The target is a bacterial DUF4926 domain-containing protein.

Target sequence: MIQEFEQAVLTEDLPEYGLVAGDVGTVVDITTDGKHATLEFFNFAGETIAVALVEIHQVRPLNANEVIHARPRGA

Starting minibinder sequence: SRLIMLIYQRIVRFMDAIRELSPNEEAERRVEGLEKRLQEIMASGASDEEIIEALKALQKAILPYLMEVMEEARKKKKKKKKNQ

Here is the predicted structure of the unmutated complex.
């Protein structure tokens, strides 16, 4: 379902990265078995804040009807 | 091409993260080599499809090193927090 270079949304928190469910990242790589993905998260300043290896069920595709929202990191 | 720009910007973000999180001579030398390769790809005169594939290959080459650098940075923060 998710594909390289597409946006994906966390379905659960990743507290080791300071990320929460609903955070949006971009897909960097998907393993050949399709069970894991590497996601990049970056802020609006264009800085990479995390690169996380996740299980495929921990993300979902971004829905085109979803509204952009801004969450401060570490606030 | 929008995809070329997307991958290009990601590679720049990766290089910036390496410099920020690992500010030493080895990291600087590696990033300089990556910048040279990136410039070669962008100046190649190749088709958009060939440029995209070369950029994807460069991204894949950088990724393990970036993840190592970021993991080390997280361990340092965790160790500092434990010592406080």
């Amino acid at each position: 379902m998710i594909q390289e270079f597409e946006q994906a949304v966390l379905t659960e928190d990743l507290p080791e990265y300071g990320l929460v469910a609903g955070d949006v990242g971009t897909v960097v790589d998907i393993t050949t078995d399709g069970k894991h993905a590497t996601l990049e998260f970056f802020n609006f300043a264009g800085e990479t804040i995390a690169v996380a290896l996740v299980e495929i069920h921990q993300v979902r595709p971004l829905n085109a009807n979803e509204v952009i929202h801004a969450r401060p990191r570490g606030a | 091409s929008r995809l070329i720009m997307l991958i290009y910007q990601r590679i720049v973000r990766f290089m910036d993260a390496i410099r920020e999180l690992s500010p030493n001579e080895e990291a600087e030398r590696r990033v300089e080599g990556l910048e040279k390769r990136l410039q070669e790809i962008m100046a190649s005169g190749a088709s958009d499809e060939e440029i995209i594939e070369a950029l994807k290959a460069l991204q894949k080459a950088i990724l393990p090193y970036l993840m190592e650098v970021m993991e080390e940075a997280r361990k340092k923060k965790k160790k500092k927090k434990k010592n406080q």

All structures and effects on binding described here are computed predictions rather than measurements.

With p.Leu63Phe/p.Met67Tyr in place, the binder is predicted to fall far short of the starting design, which remains the incumbent. In binder helix 3, Leu63 originally rests on target Val28 and Thr38, and Met67 on target Thr38 and Val51. The mutant cannot be placed reliably, suggesting that one or both aromatic rings are too bulky for these strands.

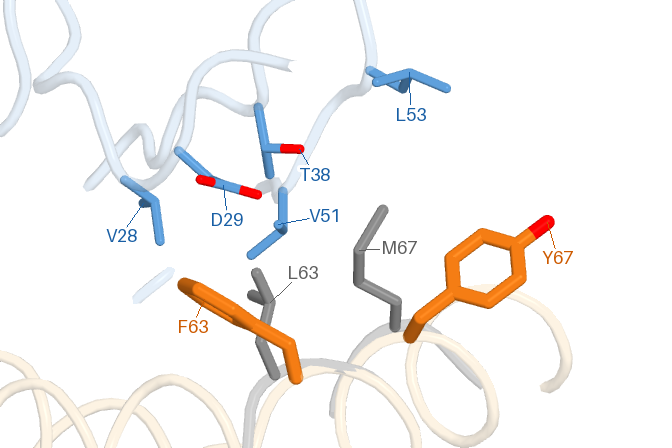
The p.Leu63Phe/p.Met67Tyr edits are overlaid on the earlier pose, with old side chains gray, new ones orange and target residues, including Val28, Thr38 and Val51, blue. Here and below, any dashes link polar atoms that lie close in one sampled model; a bond that most other predictions lack is treated as absent in the text.

With p.Leu6Glu/p.Arg10Met installed, the design is expected to prove a far inferior binder, and is discarded. In helix 1, binder Leu6 grazes target Phe5, while Arg10 reaches the target through a salt bridge to Glu40, packing on Val28 and hydrogen bonds to Thr26 and the Val27 backbone. No dependable complex emerges; either the loss of arginine's polar bonds or a new charge beside an aromatic ring could be responsible.

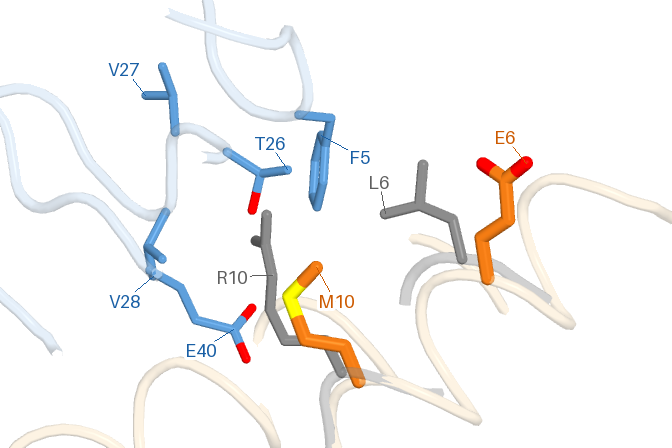
The p.Leu6Glu/p.Arg10Met edits are overlaid on the earlier pose near target Phe5, Thr26 and Glu40.

Provided p.Gln59Leu is present, the binder's modelled hold on the target tightens, and this mutant becomes the incumbent. Glutamine at this helix 3 position touches target Val28, whereas leucine also reaches target Phe5, probably suiting both nonpolar partners better than an amide does. Binder Arg10 meanwhile trades its hydrogen bonds to target Thr26 and Val27 for contacts with target Phe42 and Gly46.

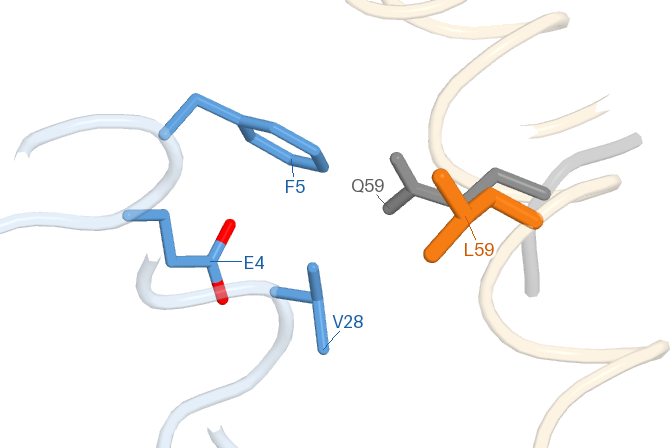
The p.Gln59Leu edit is shown with target Glu4, Phe5 and Val28.

The p.Leu3Phe/p.Lys56Arg mutant is predicted to bind much less avidly than the incumbent and is dropped. Binder Leu3 brushes target Phe5, but its larger replacement finds no stable partner. Arginine at 56 keeps lysine's packing on that ring and adds a salt bridge to target Glu4. These contacts do not explain so large a decline.

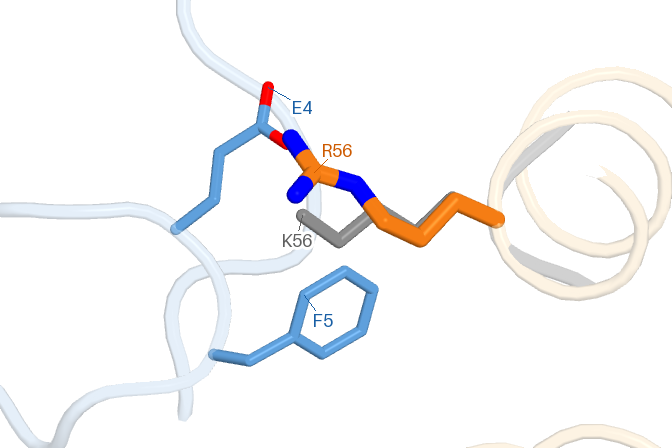
The p.Lys56Arg edit appears beside target Glu4 and Phe5.

For p.Leu63His/p.Arg74Tyr, the model expects binding to fall sharply, so the incumbent stands. Beforehand, binder Leu63 covers target Val28 and Thr38, and Arg74, farther along helix 3, hydrogen-bonds to the backbone of target Glu16. The mutant's placement is uncertain. A polar ring may fit leucine's site poorly, although losing the arginine could also matter.

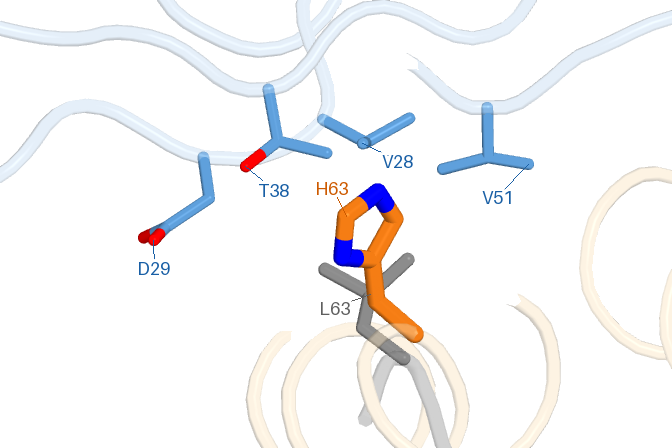
The p.Leu63His edit is superimposed on the earlier pose near target Val28 and Thr38.

With p.Phe14Trp in place, the binder is predicted to roughly match the incumbent, which is retained. Phenylalanine in helix 1 lies against target Glu40; tryptophan keeps that contact, adds a hydrogen bond to it and extends to target Val28. Binder Lys60, however, loses contact with target Asp29, which may offset the gain.

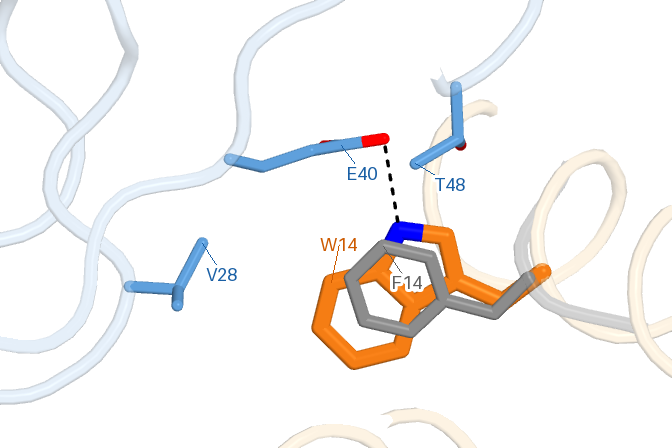
The p.Phe14Trp edit is drawn with target Val28, Glu40 and Thr48.

With p.Arg10Ile/p.Ala27Gly installed, the design is expected to prove a superior binder, and both edits are carried forward. Position 10 gives up its salt bridge to target Glu40 and instead packs against target Phe5 and Val28, while binder Arg13 takes up target Glu40 and Phe42. This plausibly enlarges the hydrophobic cluster while keeping the acid paired. Position 27, in helix 2, has no lasting target contact before or after, but its contribution is not isolated.

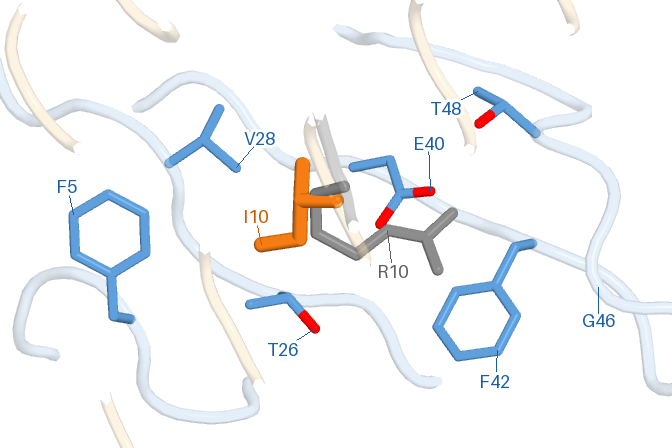
The p.Arg10Ile edit is shown among target Phe5, Val28, Glu40 and Phe42.

When p.Arg13Asn/p.Phe14Trp is present, the binder's predicted hold loosens greatly, and neither edit is kept. Binder Arg13 pairs with target Glu40 and lies on target Phe42 and Gly46; the shorter, neutral asparagine only hydrogen-bonds to that glycine's backbone. Tryptophan gains target Val28, Thr48 and Val51, although binder Ile10 and Leu63 withdraw from the first of these. Since tryptophan alone is tolerated in the earlier background, arginine's removal is the likelier cause.

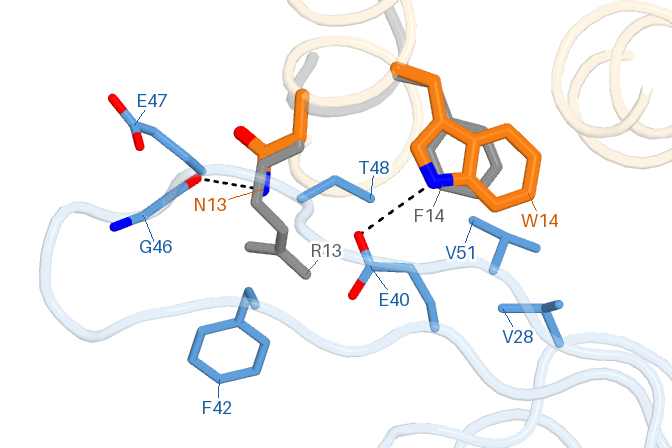
The p.Arg13Asn/p.Phe14Trp edits appear with target Val28, Glu40, Phe42 and Gly46.

The p.Phe14Tyr/p.Lys60Ala mutant is expected to bind far less avidly than the incumbent and is set aside. In the incumbent, Phe14 meets target Glu40, and Lys60 in helix 3 forms salt bridges with target Glu4 and Asp29. The mutant has no trustworthy binding orientation. Alanine cannot pair with those acids, and tyrosine's hydroxyl may be hard to accommodate, but the effects cannot be separated.

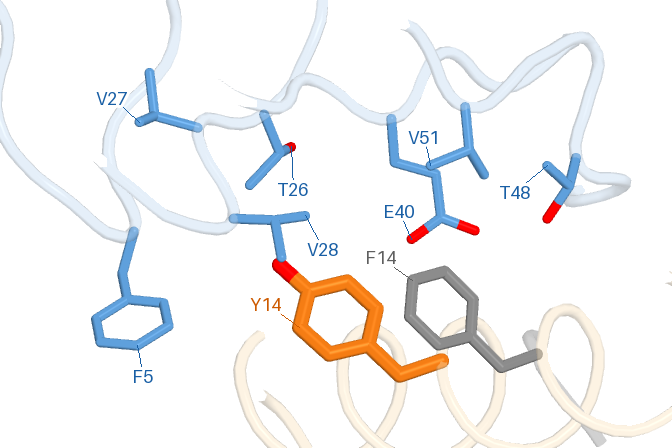
The p.Phe14Tyr edit is drawn near target Val28, Glu40 and Thr48.

For p.Leu6Phe/p.Leu59Phe, the model expects binding to fall steeply, leaving the incumbent unchanged. Both binder leucines touch target Phe5, as do their replacements, with position 6 adding target Thr26 and position 59 adding target Val28. Binder Leu3 loses its contact with the same target ring. Crowding is possible, but the contacts offer no clear explanation.

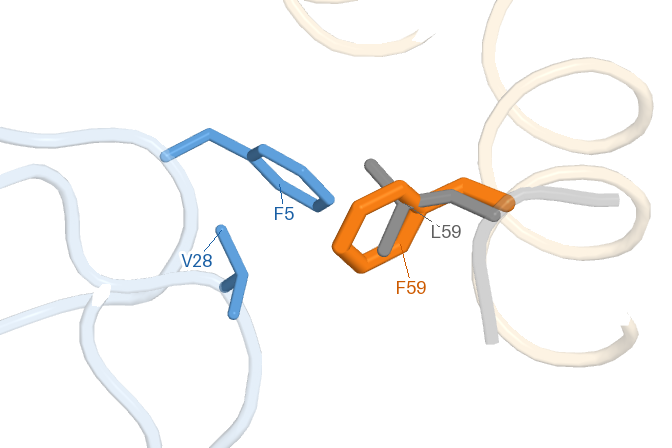
The p.Leu59Phe edit is shown beside target Phe5 and Val28.

With p.Ile7Gly/p.Ile10Val in place, the binder is predicted to underperform the incumbent badly and is not retained. Both isoleucines lie against target Phe5. Glycine scarcely reaches it, valine leaves target Phe5 and Val28 for Thr26, and binder Leu6 also disengages. New contacts, including a salt bridge from binder Arg2 to target Glu6, apparently cannot compensate for the thinner packing, and glycine may also destabilize helix 1.

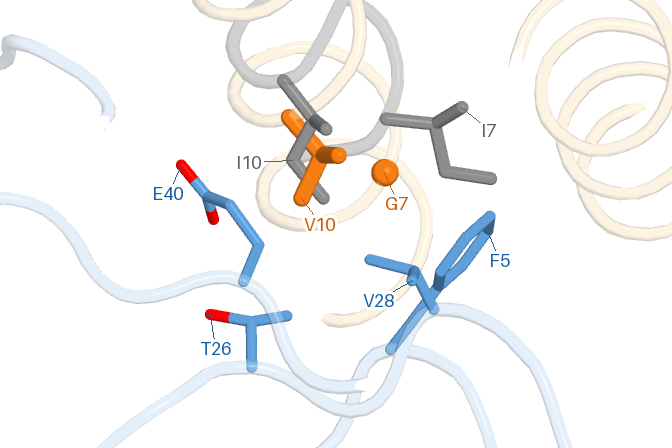
The p.Ile7Gly/p.Ile10Val edits appear near target Phe5, Thr26 and Val28.

With p.Arg13Val/p.Lys60Phe installed, the design is expected to prove a much poorer binder, and the incumbent stays. The edits remove the charges that link binder Arg13 to target Glu40 and binder Lys60 to target Glu4 and Asp29. No reliable arrangement is found, perhaps because nonpolar replacements leave these acids without partners.

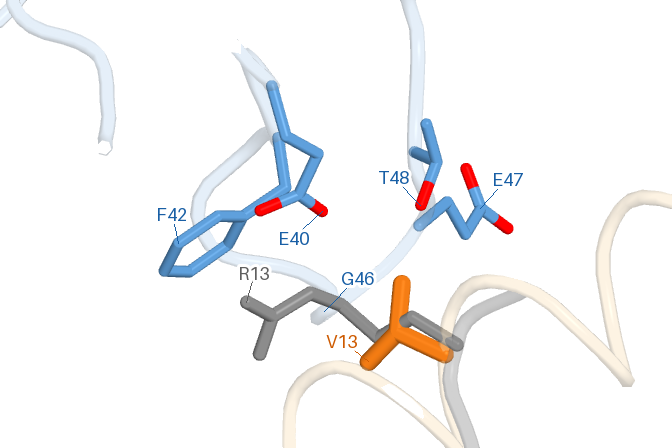
The p.Arg13Val edit is laid onto the earlier pose beside target Glu40, Phe42 and Gly46.

When p.Ile10Arg/p.Asp16Asn is present, the binder's computed hold loosens markedly, and the mutant is rejected. The restored arginine bonds to target Thr26 and Glu40, at the cost of isoleucine's packing on target Phe5 and Val28. Binder position 16 has no persistent contact in either form. This supports a preference for isoleucine at 10, although both directions of the exchange come with a second edit.

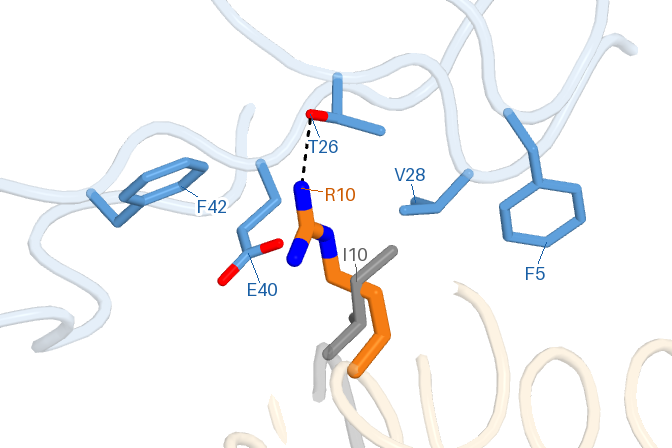
The p.Ile10Arg edit is drawn among target Phe5, Thr26, Val28 and Glu40.

The p.Arg13Val/p.Leu59Tyr mutant is predicted to bind far less avidly than the incumbent and goes no further. Valine cannot reproduce the salt bridge from binder Arg13 to target Glu40, and tyrosine brings bulk and a hydroxyl where binder Leu59 meets target Phe5. Either could account for the lack of a well-defined complex.

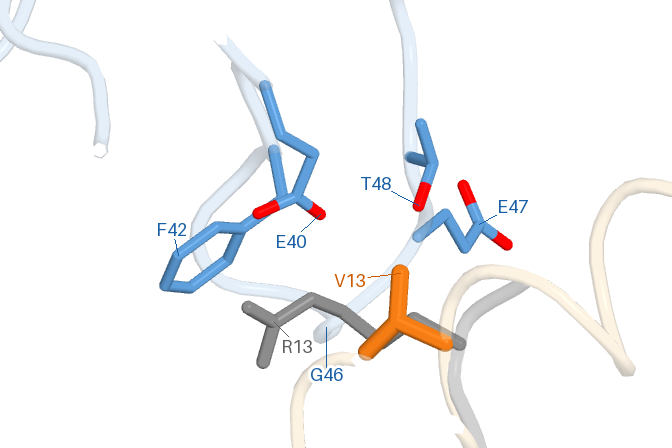
The p.Arg13Val edit is superimposed on the earlier pose near target Glu40, Phe42 and Thr48.

For p.Phe14Trp/p.Leu66Ile, the model expects binding to rise, making this mutant the incumbent. Where phenylalanine touches only target Glu40, the broader tryptophan also covers target Val28, Thr48 and Val51. Binder position 66 skims target Val51 before and after, while binder Ile10 and Met70 shed some packing. Wider coverage is a plausible reason, but tryptophan alone makes little difference in the earlier background, so the gain may depend on Ile66 or on intervening edits such as p.Arg10Ile.

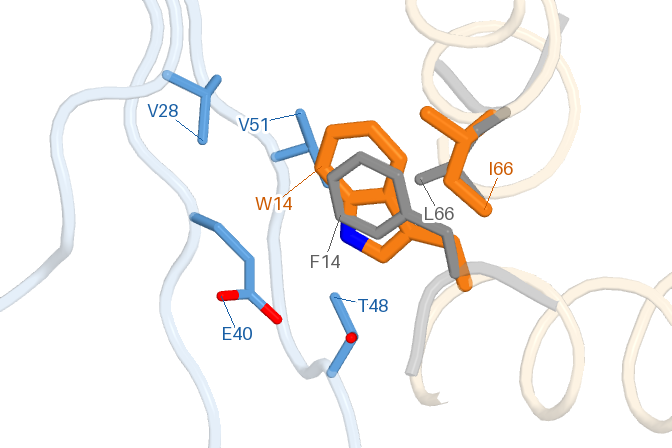
The p.Phe14Trp/p.Leu66Ile edits are shown with target Val28, Glu40, Thr48 and Val51.

With p.Arg13Phe/p.Leu63Ser in place, the binder is predicted to trail the incumbent by a wide margin and is discarded. Phenylalanine lacks the charge that binder Arg13 offers target Glu40, and serine is probably too small and polar to replace binder Leu63 against target Val28, Asp29 and Thr38. The mutant's position on the target is unresolved, and neither edit can be singled out.

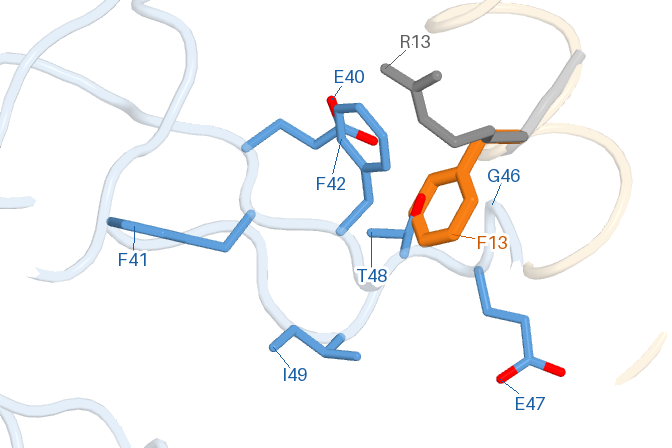
The p.Arg13Phe edit is overlaid on the earlier pose near target Glu40, Phe42 and Gly46.

With p.Leu6Ile installed, the design is expected to prove a roughly equivalent binder, so leucine stays. Binder Leu6 packs against target Phe5, whereas isoleucine only grazes it. Close packing here seems dispensable, at least while the side chain remains aliphatic and similar in size.

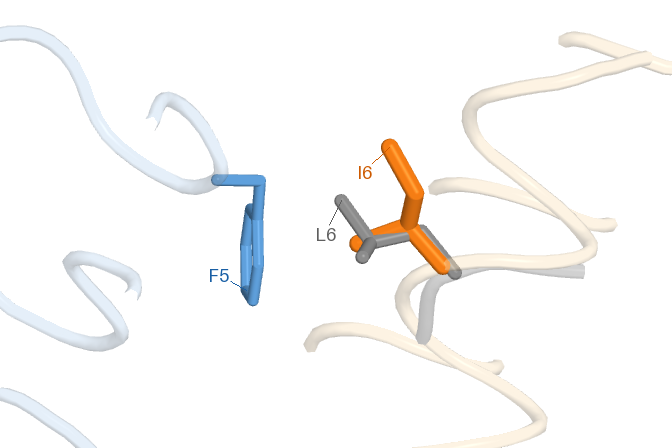
The p.Leu6Ile edit appears beside target Phe5.

When p.Ala57Pro/p.Leu59His is present, the binder's modelled hold loosens, and the incumbent is kept. Histidine preserves leucine's contacts with target Phe5 and Val28 and hydrogen-bonds to the latter's backbone, but binder Leu63 loses target Thr38. Position 57 does not engage the target steadily in either form. Proline may distort helix 3, or burying a polar ring may cost more than new hydrogen bonds return.

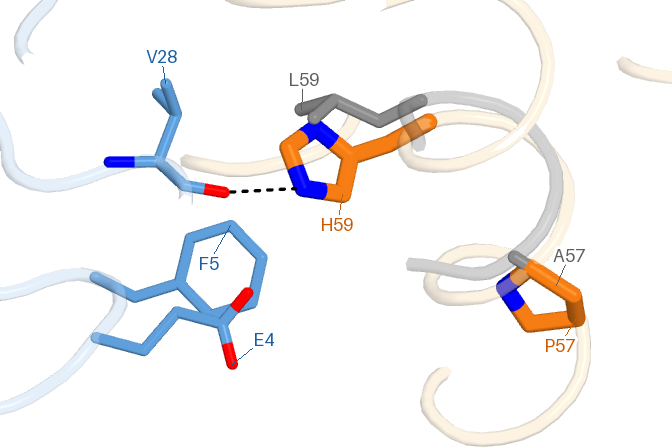
The p.Ala57Pro/p.Leu59His edits are drawn with target Glu4, Phe5 and Val28.

The best design overall carries p.Arg10Ile/p.Phe14Trp/p.Ala27Gly/p.Gln59Leu/p.Leu66Ile. It is predicted to bind far better than the starting design, and its interface is modelled with confidence.

Final sequence: SRLIMLIYQIIVRWMDAIRELSPNEEGERRVEGLEKRLQEIMASGASDEEIIEALKALLKAILPYIMEVMEEARKKKKKKKKNQ

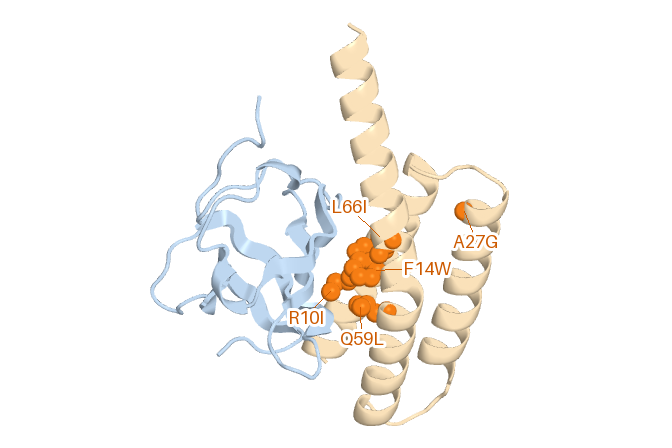
The whole final complex shows the target in pale blue and the binder in pale orange, with side chains that differ from the start as orange spheres.

The predictions favor a binder that surrounds target Phe5 and Val28 with medium-sized aliphatic side chains from helices 1 and 3. Binder Leu59 has the clearest support, followed by Ile10, while Leu3, Leu6, Ile7 and Leu63 complete the cluster. Tryptophan at binder position 14 spans the neighboring target strands and is favored in the company of Ile10 and Ile66. Binder Met67 and Met70 extend the packing toward target Val51 and Ile49. Positive charge appears desirable at binder Arg13, opposite target Glu40, and at binder Lys60, opposite target Glu4 and Asp29.

The predictions disfavor mutants that remove either charge, introduce rings at binder positions 59 or 63, put serine at 63, trim positions 7 and 10, or place glycine or proline within the contacting helices. These cautions all come from paired edits, so blame for any single substitution remains an inference. An added salt bridge or hydrogen bond does not ensure better predicted binding, particularly when it displaces packing around target Phe5.